Engineer: What is the target?

Analyst: It is an HTH cro/C1-type domain-containing protein from Acinetobacter, or possibly one domain of it. The site is mostly helical, with hydrophobic side chains lying among lysines, glutamates and other polar residues.

Engineer: The target sequence is: MSSNKAKSNSELENPLKDRIKVLMTPDELEKPYSFATRVGLSKGTFTGIWVEGRKSFHQTTVEKICKATGANPGWLVTGIGEPFTDVVPVVQQEQTTLVEPQIIEEEGLKITTAIDKAMLQTALETTEKKLREQHLTMQPKPKAEFILMLYEILIDQEKQPYNKQLLNDVIYEVEECLERLHKMMLVDKKTLLIIAIYTLYSVNSQDKDGIRQTVTDIIRKAA

The starting design, a 92-residue minibinder, is: MSEEEERLERQFRRLKRILREMVKRRRSDDDDFDPEFEELLSKLLYLLLLRFLDEEGGDDFNAVFRRFASEPEAEELLERLERLIDRRERRR

Predicted complex (target, then binder):
Amino acid sequence: MSSNKAKSNSELENPLKDRIKVLMTPDELEKPYSFATRVGLSKGTFTGIWVEGRKSFHQTTVEKICKATGANPGWLVTGIGEPFTDVVPVVQQEQTTLVEPQIIEEEGLKITTAIDKAMLQTALETTEKKLREQHLTMQPKPKAEFILMLYEILIDQEKQPYNKQLLNDVIYEVEECLERLHKMMLVDKKTLLIIAIYTLYSVNSQDKDGIRQTVTDIIRKAA
Amino acid sequence: MSEEEERLERQFRRLKRILREMVKRRRSDDDDFDPEFEELLSKLLYLLLLRFLDEEGGDDFNAVFRRFASEPEAEELLERLERLIDRRERRR
Repeated sequence: MSSNKAKSNSELENPLKDRIKVLMTPDELEKPYSFATRVGLSKGTFTGIWVEGRKSFHQTTVEKICKATGANPGWLVTGIGEPFTDVVPVVQQEQTTLVEPQIIEEEGLKITTAIDKAMLQTALETTEKKLREQHLTMQPKPKAEFILMLYEILIDQEKQPYNKQLLNDVIYEVEECLERLHKMMLVDKKTLLIIAIYTLYSVNSQDKDGIRQTVTDIIRKAA
Repeated sequence: MSEEEERLERQFRRLKRILREMVKRRRSDDDDFDPEFEELLSKLLYLLLLRFLDEEGGDDFNAVFRRFASEPEAEELLERLERLIDRRERRR
């Protein structure tokens, strides 16, 4: 007899199903298709969510559920916030960009970064102030290494591990590009640029040449 | 862990304490500006910077820091800065 292992994959945790359970009555938890009837979903649409593990809602599905239950559409799509709220969200009209759980997970990774902005800015400021005070210039490679050394001294590595080589590469490419294009950037803007590029490449596996092109494109467009 | 690795890690922790104190003082609305701390810190940072300038492209960070940490000037600056930090902590 063949194993039922293929069926177990469809039974894995489904956040959309879990959130729909929050909106169901106790009778509907025992008879789930009663919920579909109440909110106006077709049997096929509900089966896609309840049984087949669908990972996203169509906009019309979100509208139907929220009209019938009073649920916050932002919460239904993302899991963020409360299922019911005192405020009518303006976001209901932009649900198509927020309905994709895969996109939300990637945006969450972009929001969460291991890099301590304040300490990186301090490392940059300290380096550039000292160079200016001493009337020195520094090649981009040793400059990036010095900045990273100061950053590592300043942070608590046990609290926020990060990709040290990637950060070094991004700092180097920014400094090299500014030198090559004869441009200057204020420390606060440079810090934000470094973090943005670090974050982008921490979730995308691209080689060093990709970083250089991205940095060059951004810096050329900066006024 | 070798004796040299332990010394290097101890020196790194000393430098870390001093640089974190720099950040604390820069963020404070406290009028406790200490010109001696700032002068010694500037000398320490300059000595660090010189080590990186001298070792362009040949050595990694650990090798550069090891040479920095072995210099008598670096030890003197670390000691003096630590005494200033200890003195301030006792006044509080």

How do they meet?

Analyst: The binder's first helix lies against target M119 and I153, its second runs across T126, K130, M138 and F146, and its third touches M149. Residues numbered above 100 here belong to the target, the others to the binder. All structures and binding effects are computed estimates that only experiments could confirm. Each variant is compared with the template, meaning the best design so far.

Engineer: Describe how the F12Y/F52I variant binds compared with the starting template.

Analyst: It is predicted to bind far more weakly. In the template, F12 on the first helix rests on target I153, and F52 on the second meets E145, F146 and M149. The variant has no reliable pose. Adding a hydroxyl or removing a ring could disturb these largely nonpolar contacts, but the pair cannot show which matters.

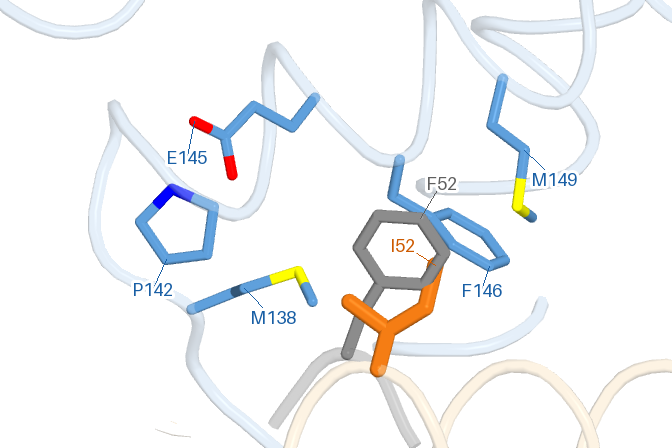
F52I is shown near target M138, P142, E145, F146 and M149, with the old side chain gray, the new one orange and target residues blue. Each close-up shows one of several predicted models, with close polar atoms joined by dashes; only those that persist from model to model count as bonds in the text.

Engineer: Is it a worse binder after V23D/Y46R?

Analyst: Yes, it is predicted to bind worse. Originally V23 on the first helix touches target M119, and Y46 on the second touches Q134. The variant's placement is uncertain. Aspartate may suit a methionine neighbour poorly, and arginine may be repelled by nearby target K130, though neither is tested alone.

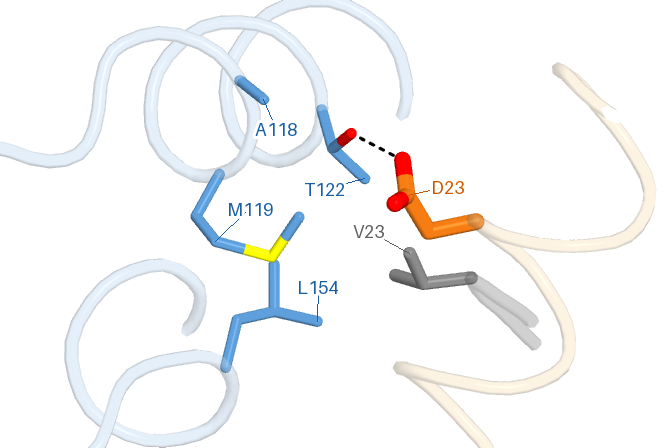
V23D is shown with target A118, M119, T122 and L154.

Engineer: Is binding diminished in the L48V variant?

Analyst: Yes, the prediction is diminished binding. L48 reaches from the second helix to target F146 and M149. There is no dependable pose with valine, which is shorter and less favorable in helices, so it may leave that hydrophobic patch underfilled.

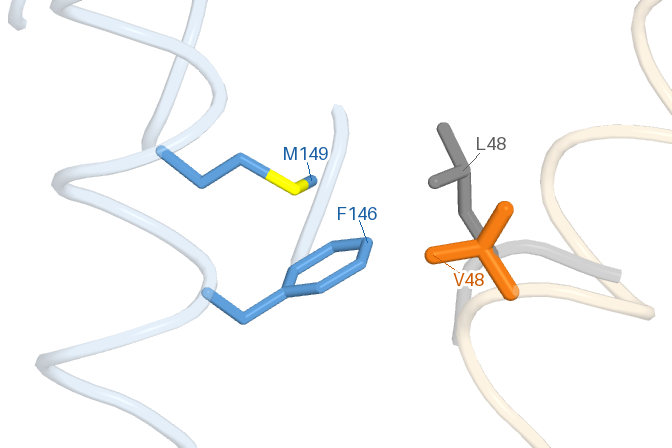
L48V is shown beside target F146 and M149.

Engineer: How does L19I/L53F compare with the template?

Analyst: It is expected to bind more weakly. On the first helix, I19 keeps the leucine's contact with target I153 and adds L154. On the second, F53 extends from M138 to L131, L136 and T137. However, binder V23 loses M119. The new shapes may shift how the helices sit, so touching more residues need not mean fitting better.

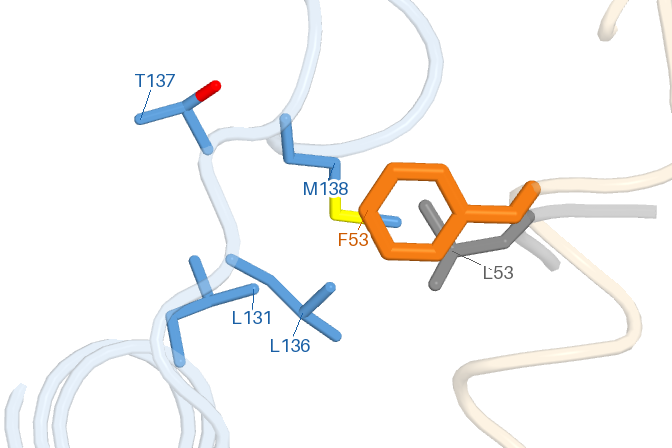
L53F is shown with target L131, L136, T137 and M138.

Engineer: Does S42Q make it a worse binder?

Analyst: Yes, it is modelled as binding worse. S42, on the second helix, makes side-chain and backbone hydrogen bonds to target K130. Glutamine can also form hydrogen bonds, but its greater length may not suit this close approach. Without a trustworthy pose, that remains an inference.

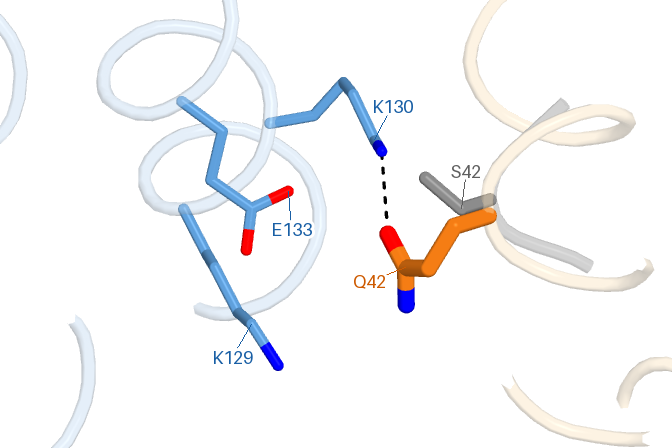
S42Q is shown near target K129, K130 and E133.

Engineer: Does L49F diminish binding?

Analyst: Yes, computed binding is diminished. L49 on the second helix sits among target K130, L131, M138 and F146. A rigid ring may be too bulky for that space, although the variant cannot be placed well enough to show a clash.

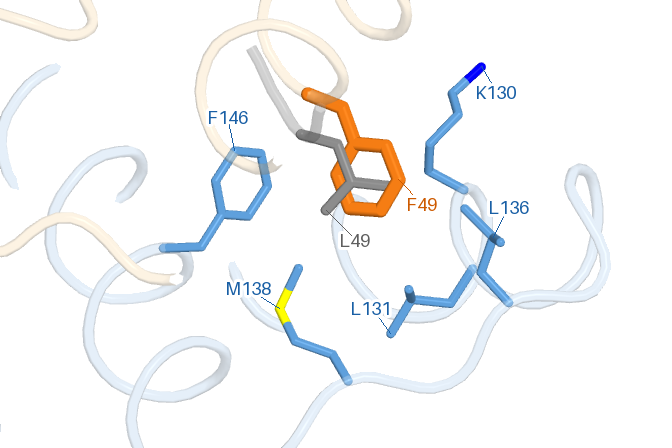
L49F is shown among target K130, L131, L136, M138 and F146.

Engineer: Describe how the L45I variant binds relative to the template.

Analyst: It is predicted to bind more tightly. L45 on the second helix touches target T126, while isoleucine reaches both T126 and K130. Branching nearer the backbone probably fits it against the threonine and the lysine's hydrocarbon stem. L45I joins the template.

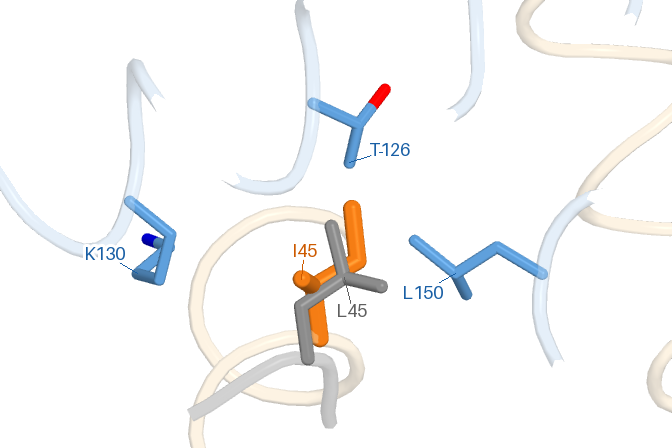
L45I is shown with target T126, K130 and L150.

Engineer: Is it a worse binder after F61V?

Analyst: No, it is expected to bind about the same. Phenylalanine and valine both contact target M149 from the third helix, so a smaller hydrophobic group seems sufficient here. The template keeps F61.

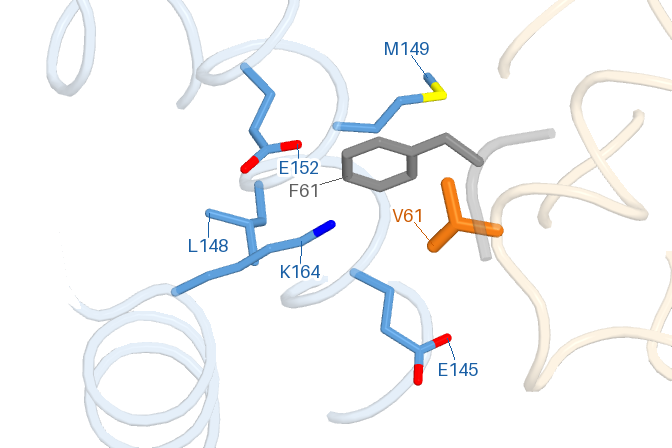
F61V is shown near target E145, L148, M149, E152 and K164.

Engineer: Is binding diminished by L19I on its own?

Analyst: Yes, it is predicted to be diminished. I19 again adds target L154 to its I153 contact, but binder F52 loses the contact it has with M138 in this template. Isoleucine's branching may nudge the binder out of position. This could account for the L19I/L53F result, leaving the effect of L53F unresolved.

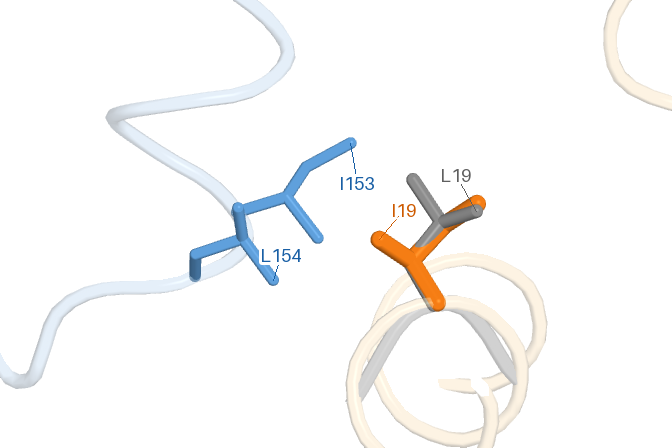
L19I is shown beside target I153 and L154, with the old binder laid onto the new pose.

Engineer: How does the V23R/Y46D variant bind against the template?

Analyst: It is modelled as binding more tightly. R23 retains the valine's contact with target M119 and reaches T122. Y46 simply rests against K130 and Q134, whereas D46 forms a salt bridge with K130 and a hydrogen bond to Q134. Binder R20 also gains contact with L154.

These charges are the reverse of those in V23D/Y46R, which suggests that charge placement matters, though neither substitution earns the credit alone. Both enter the template.

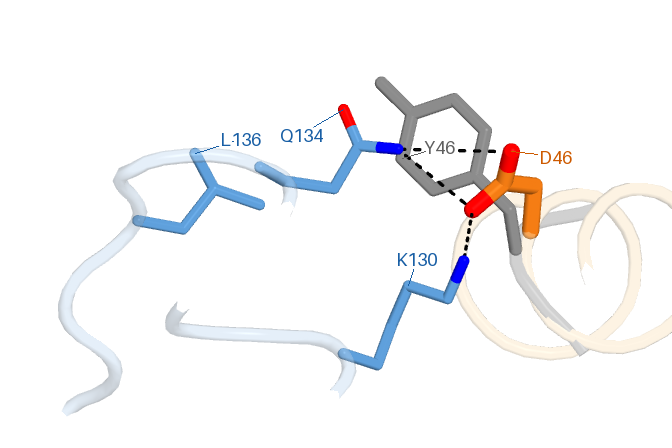
Y46D is shown with target K130, Q134 and L136.

Engineer: Is it a worse binder after F52Y?

Analyst: Yes, it is predicted to bind far worse. F52 now sits among target M138, P142, E145, F146 and M149. Tyrosine hydrogen-bonds to E145 and the P142 backbone but loses M149, and binder D59 comes close to the like-charged E145. The new bonds may not repay the cost of taking a hydroxyl out of water and into this pocket.

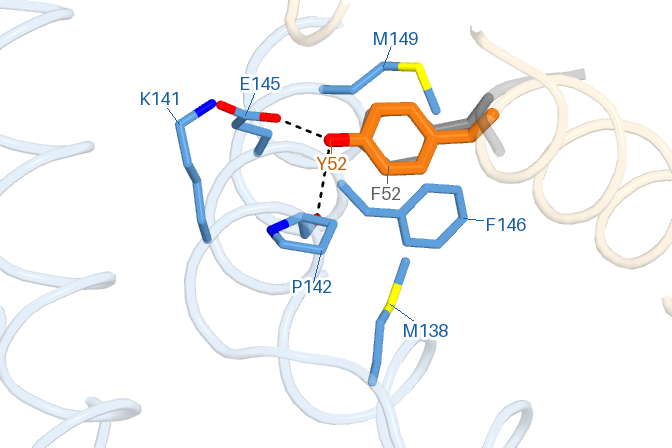
F52Y is shown with target M138, K141, P142, E145, F146 and M149.

Engineer: Is binding diminished in the F61G variant?

Analyst: Yes, the computed binding is diminished. In this template F61 covers target E145, L148, M149 and E152, while glycine offers only a backbone hydrogen bond to E145. Contacts shift elsewhere too: binder L48 trades M149 for F146, and F52 loses P142. Since valine is tolerated in an earlier template, the position probably needs some hydrophobic side chain, and glycine may also loosen the helix.

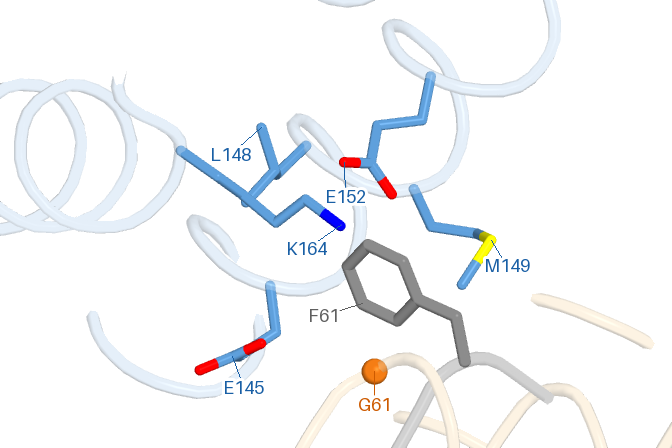
F61G is shown near target E145, L148, M149, E152 and K164.

Engineer: Describe how F52I alone binds compared with the template.

Analyst: It is expected to bind far more weakly, and no reliable pose emerges. Isoleucine is hydrophobic but probably cannot span the pocket from target M138 to M149 as the flat ring does. F52I could therefore explain the F12Y/F52I result without any harm from F12Y.

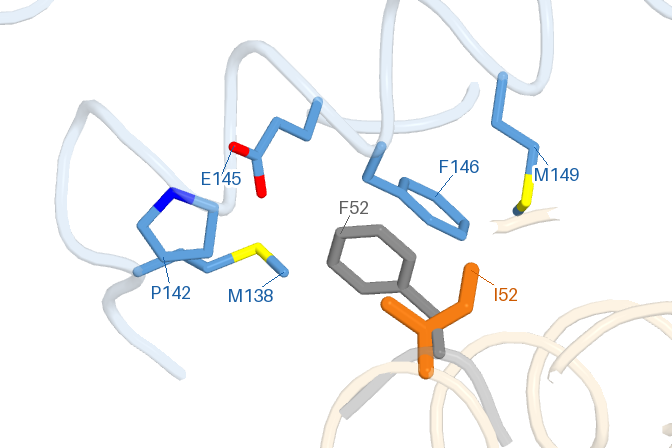
F52I is shown with target M138, P142, E145, F146 and M149, the variant laid onto the earlier design's pose.

Engineer: Does L41F make it a worse binder?

Analyst: No, it is predicted to bind better. L41 on the second helix has no consistent target contact, but phenylalanine reaches T126. Binder R26 also gains contact with K129 and S42 hydrogen-bonds to E133, while L53 loses M138. The larger ring plausibly fills unused space at the edge of the interface. L41F is carried forward.

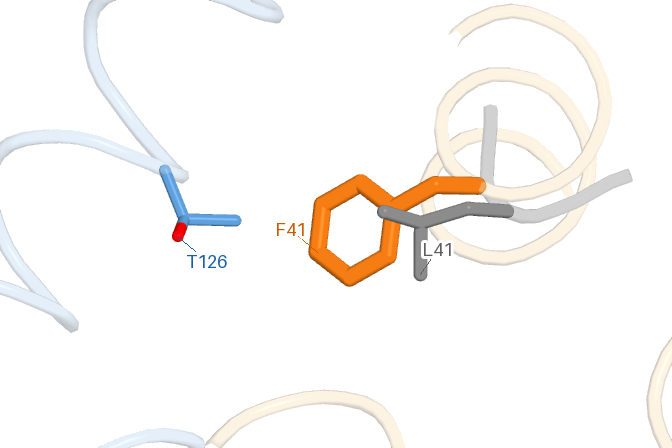
L41F is shown beside target T126.

Engineer: With F41 in place, does F52Y diminish binding?

Analyst: Yes, predicted binding is greatly diminished. Y52 again hydrogen-bonds to target E145 and the P142 backbone while giving up M149. Binder F61 gains contact with K164, but the pocket still seems to disfavor the hydroxyl.

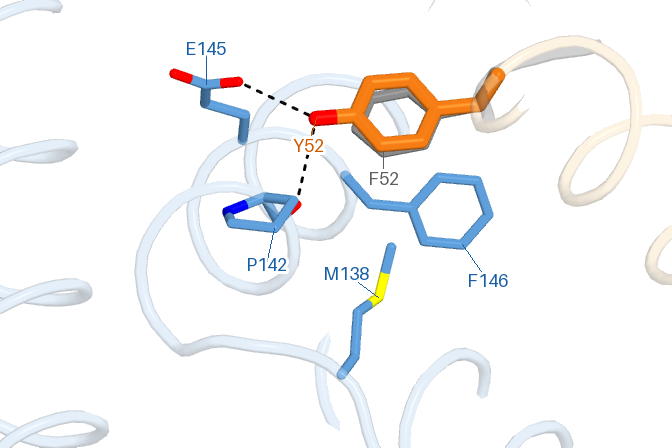
F52Y is shown with target M138, P142, E145 and F146, the old binder laid onto the new pose.

Engineer: How does L49M/F52Y compare with the template?

Analyst: It is modelled as binding far more weakly. L49 touches only target F146 here, whereas the flexible methionine also reaches K130, L131 and M138. Y52 hydrogen-bonds to E145 and this time keeps M149 but loses M138, and binder F61 loses E152. Losing M149 thus cannot explain every tyrosine result, and the hydroxyl remains the likelier common cause. The effect of L49M alone is unknown.

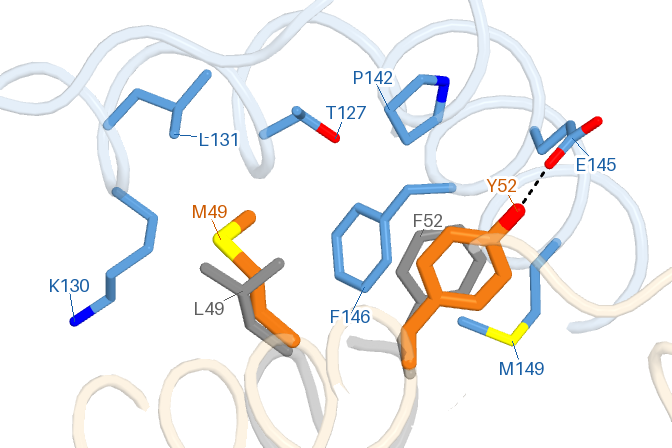
L49M/F52Y is shown with target T127, K130, L131, P142, E145, F146 and M149.

Engineer: Is it a worse binder after R20K?

Analyst: Yes, it is expected to bind worse. From the first helix, R20 lies against target L154, hydrogen-bonds to its backbone and forms a salt bridge with D156. Lysine loses these interactions and rests on M119 instead. The charge is unchanged, so arginine's reach and broad hydrogen-bonding group probably make the difference.

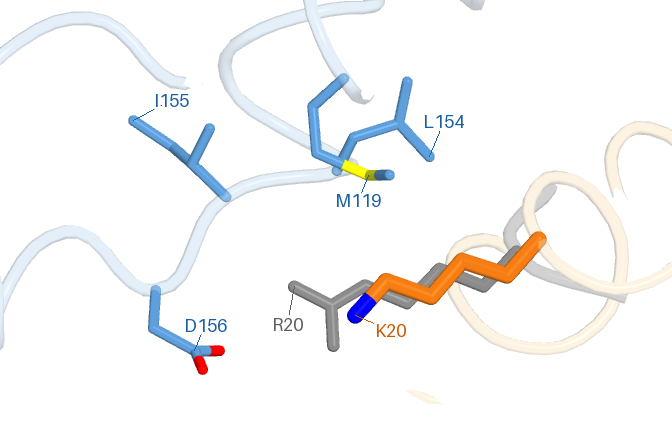
R20K is shown with target M119, L154, I155 and D156.

Engineer: Which design is best overall?

Analyst: The one carrying V23R/L41F/L45I/Y46D. It has a confidently modelled interface and is predicted to bind far better than the starting design.

Its sequence is: MSEEEERLERQFRRLKRILREMRKRRRSDDDDFDPEFEELFSKLIDLLLLRFLDEEGGDDFNAVFRRFASEPEAEELLERLERLIDRRERRR

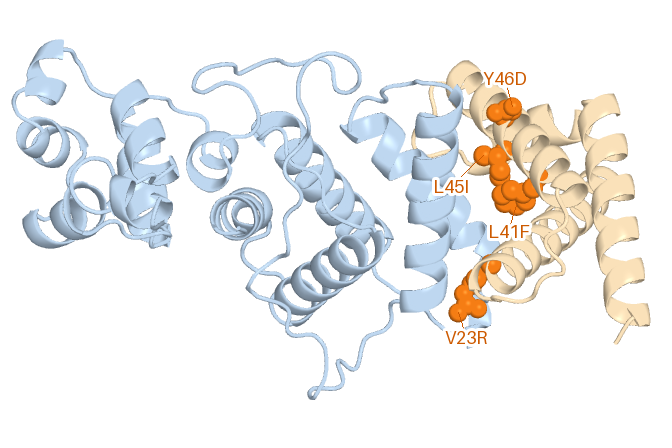
The whole final complex is shown with the target pale blue, the binder pale orange and side chains that differ from the start as orange spheres.

Engineer: What does this target want from a binder?

Analyst: The predictions favor a hydrophobic centre with closely matched shapes. That means phenylalanine at binder position 52, leucines at 48 and 49 against target M149 and F146, leucine at 19 against I153, and a hydrophobic side chain at 61. Around target T126, they favor phenylalanine at 41 and isoleucine at 45.

At the polar edges, they favor serine at 42 beside target K130 and arginine at 20 facing D156. Arginine at 23 and aspartate at 46 are favored as a pair, the aspartate meeting K130 and Q134.

Above all, they argue against tyrosine or isoleucine at 52. They also disfavor isoleucine at 19, lysine at 20, glutamine at 42, valine at 48, phenylalanine at 49, glycine at 61 and reversed charges at 23 and 46. Extra contacts or hydrogen bonds are no guarantee of better predicted binding when the side chain suits its surroundings poorly.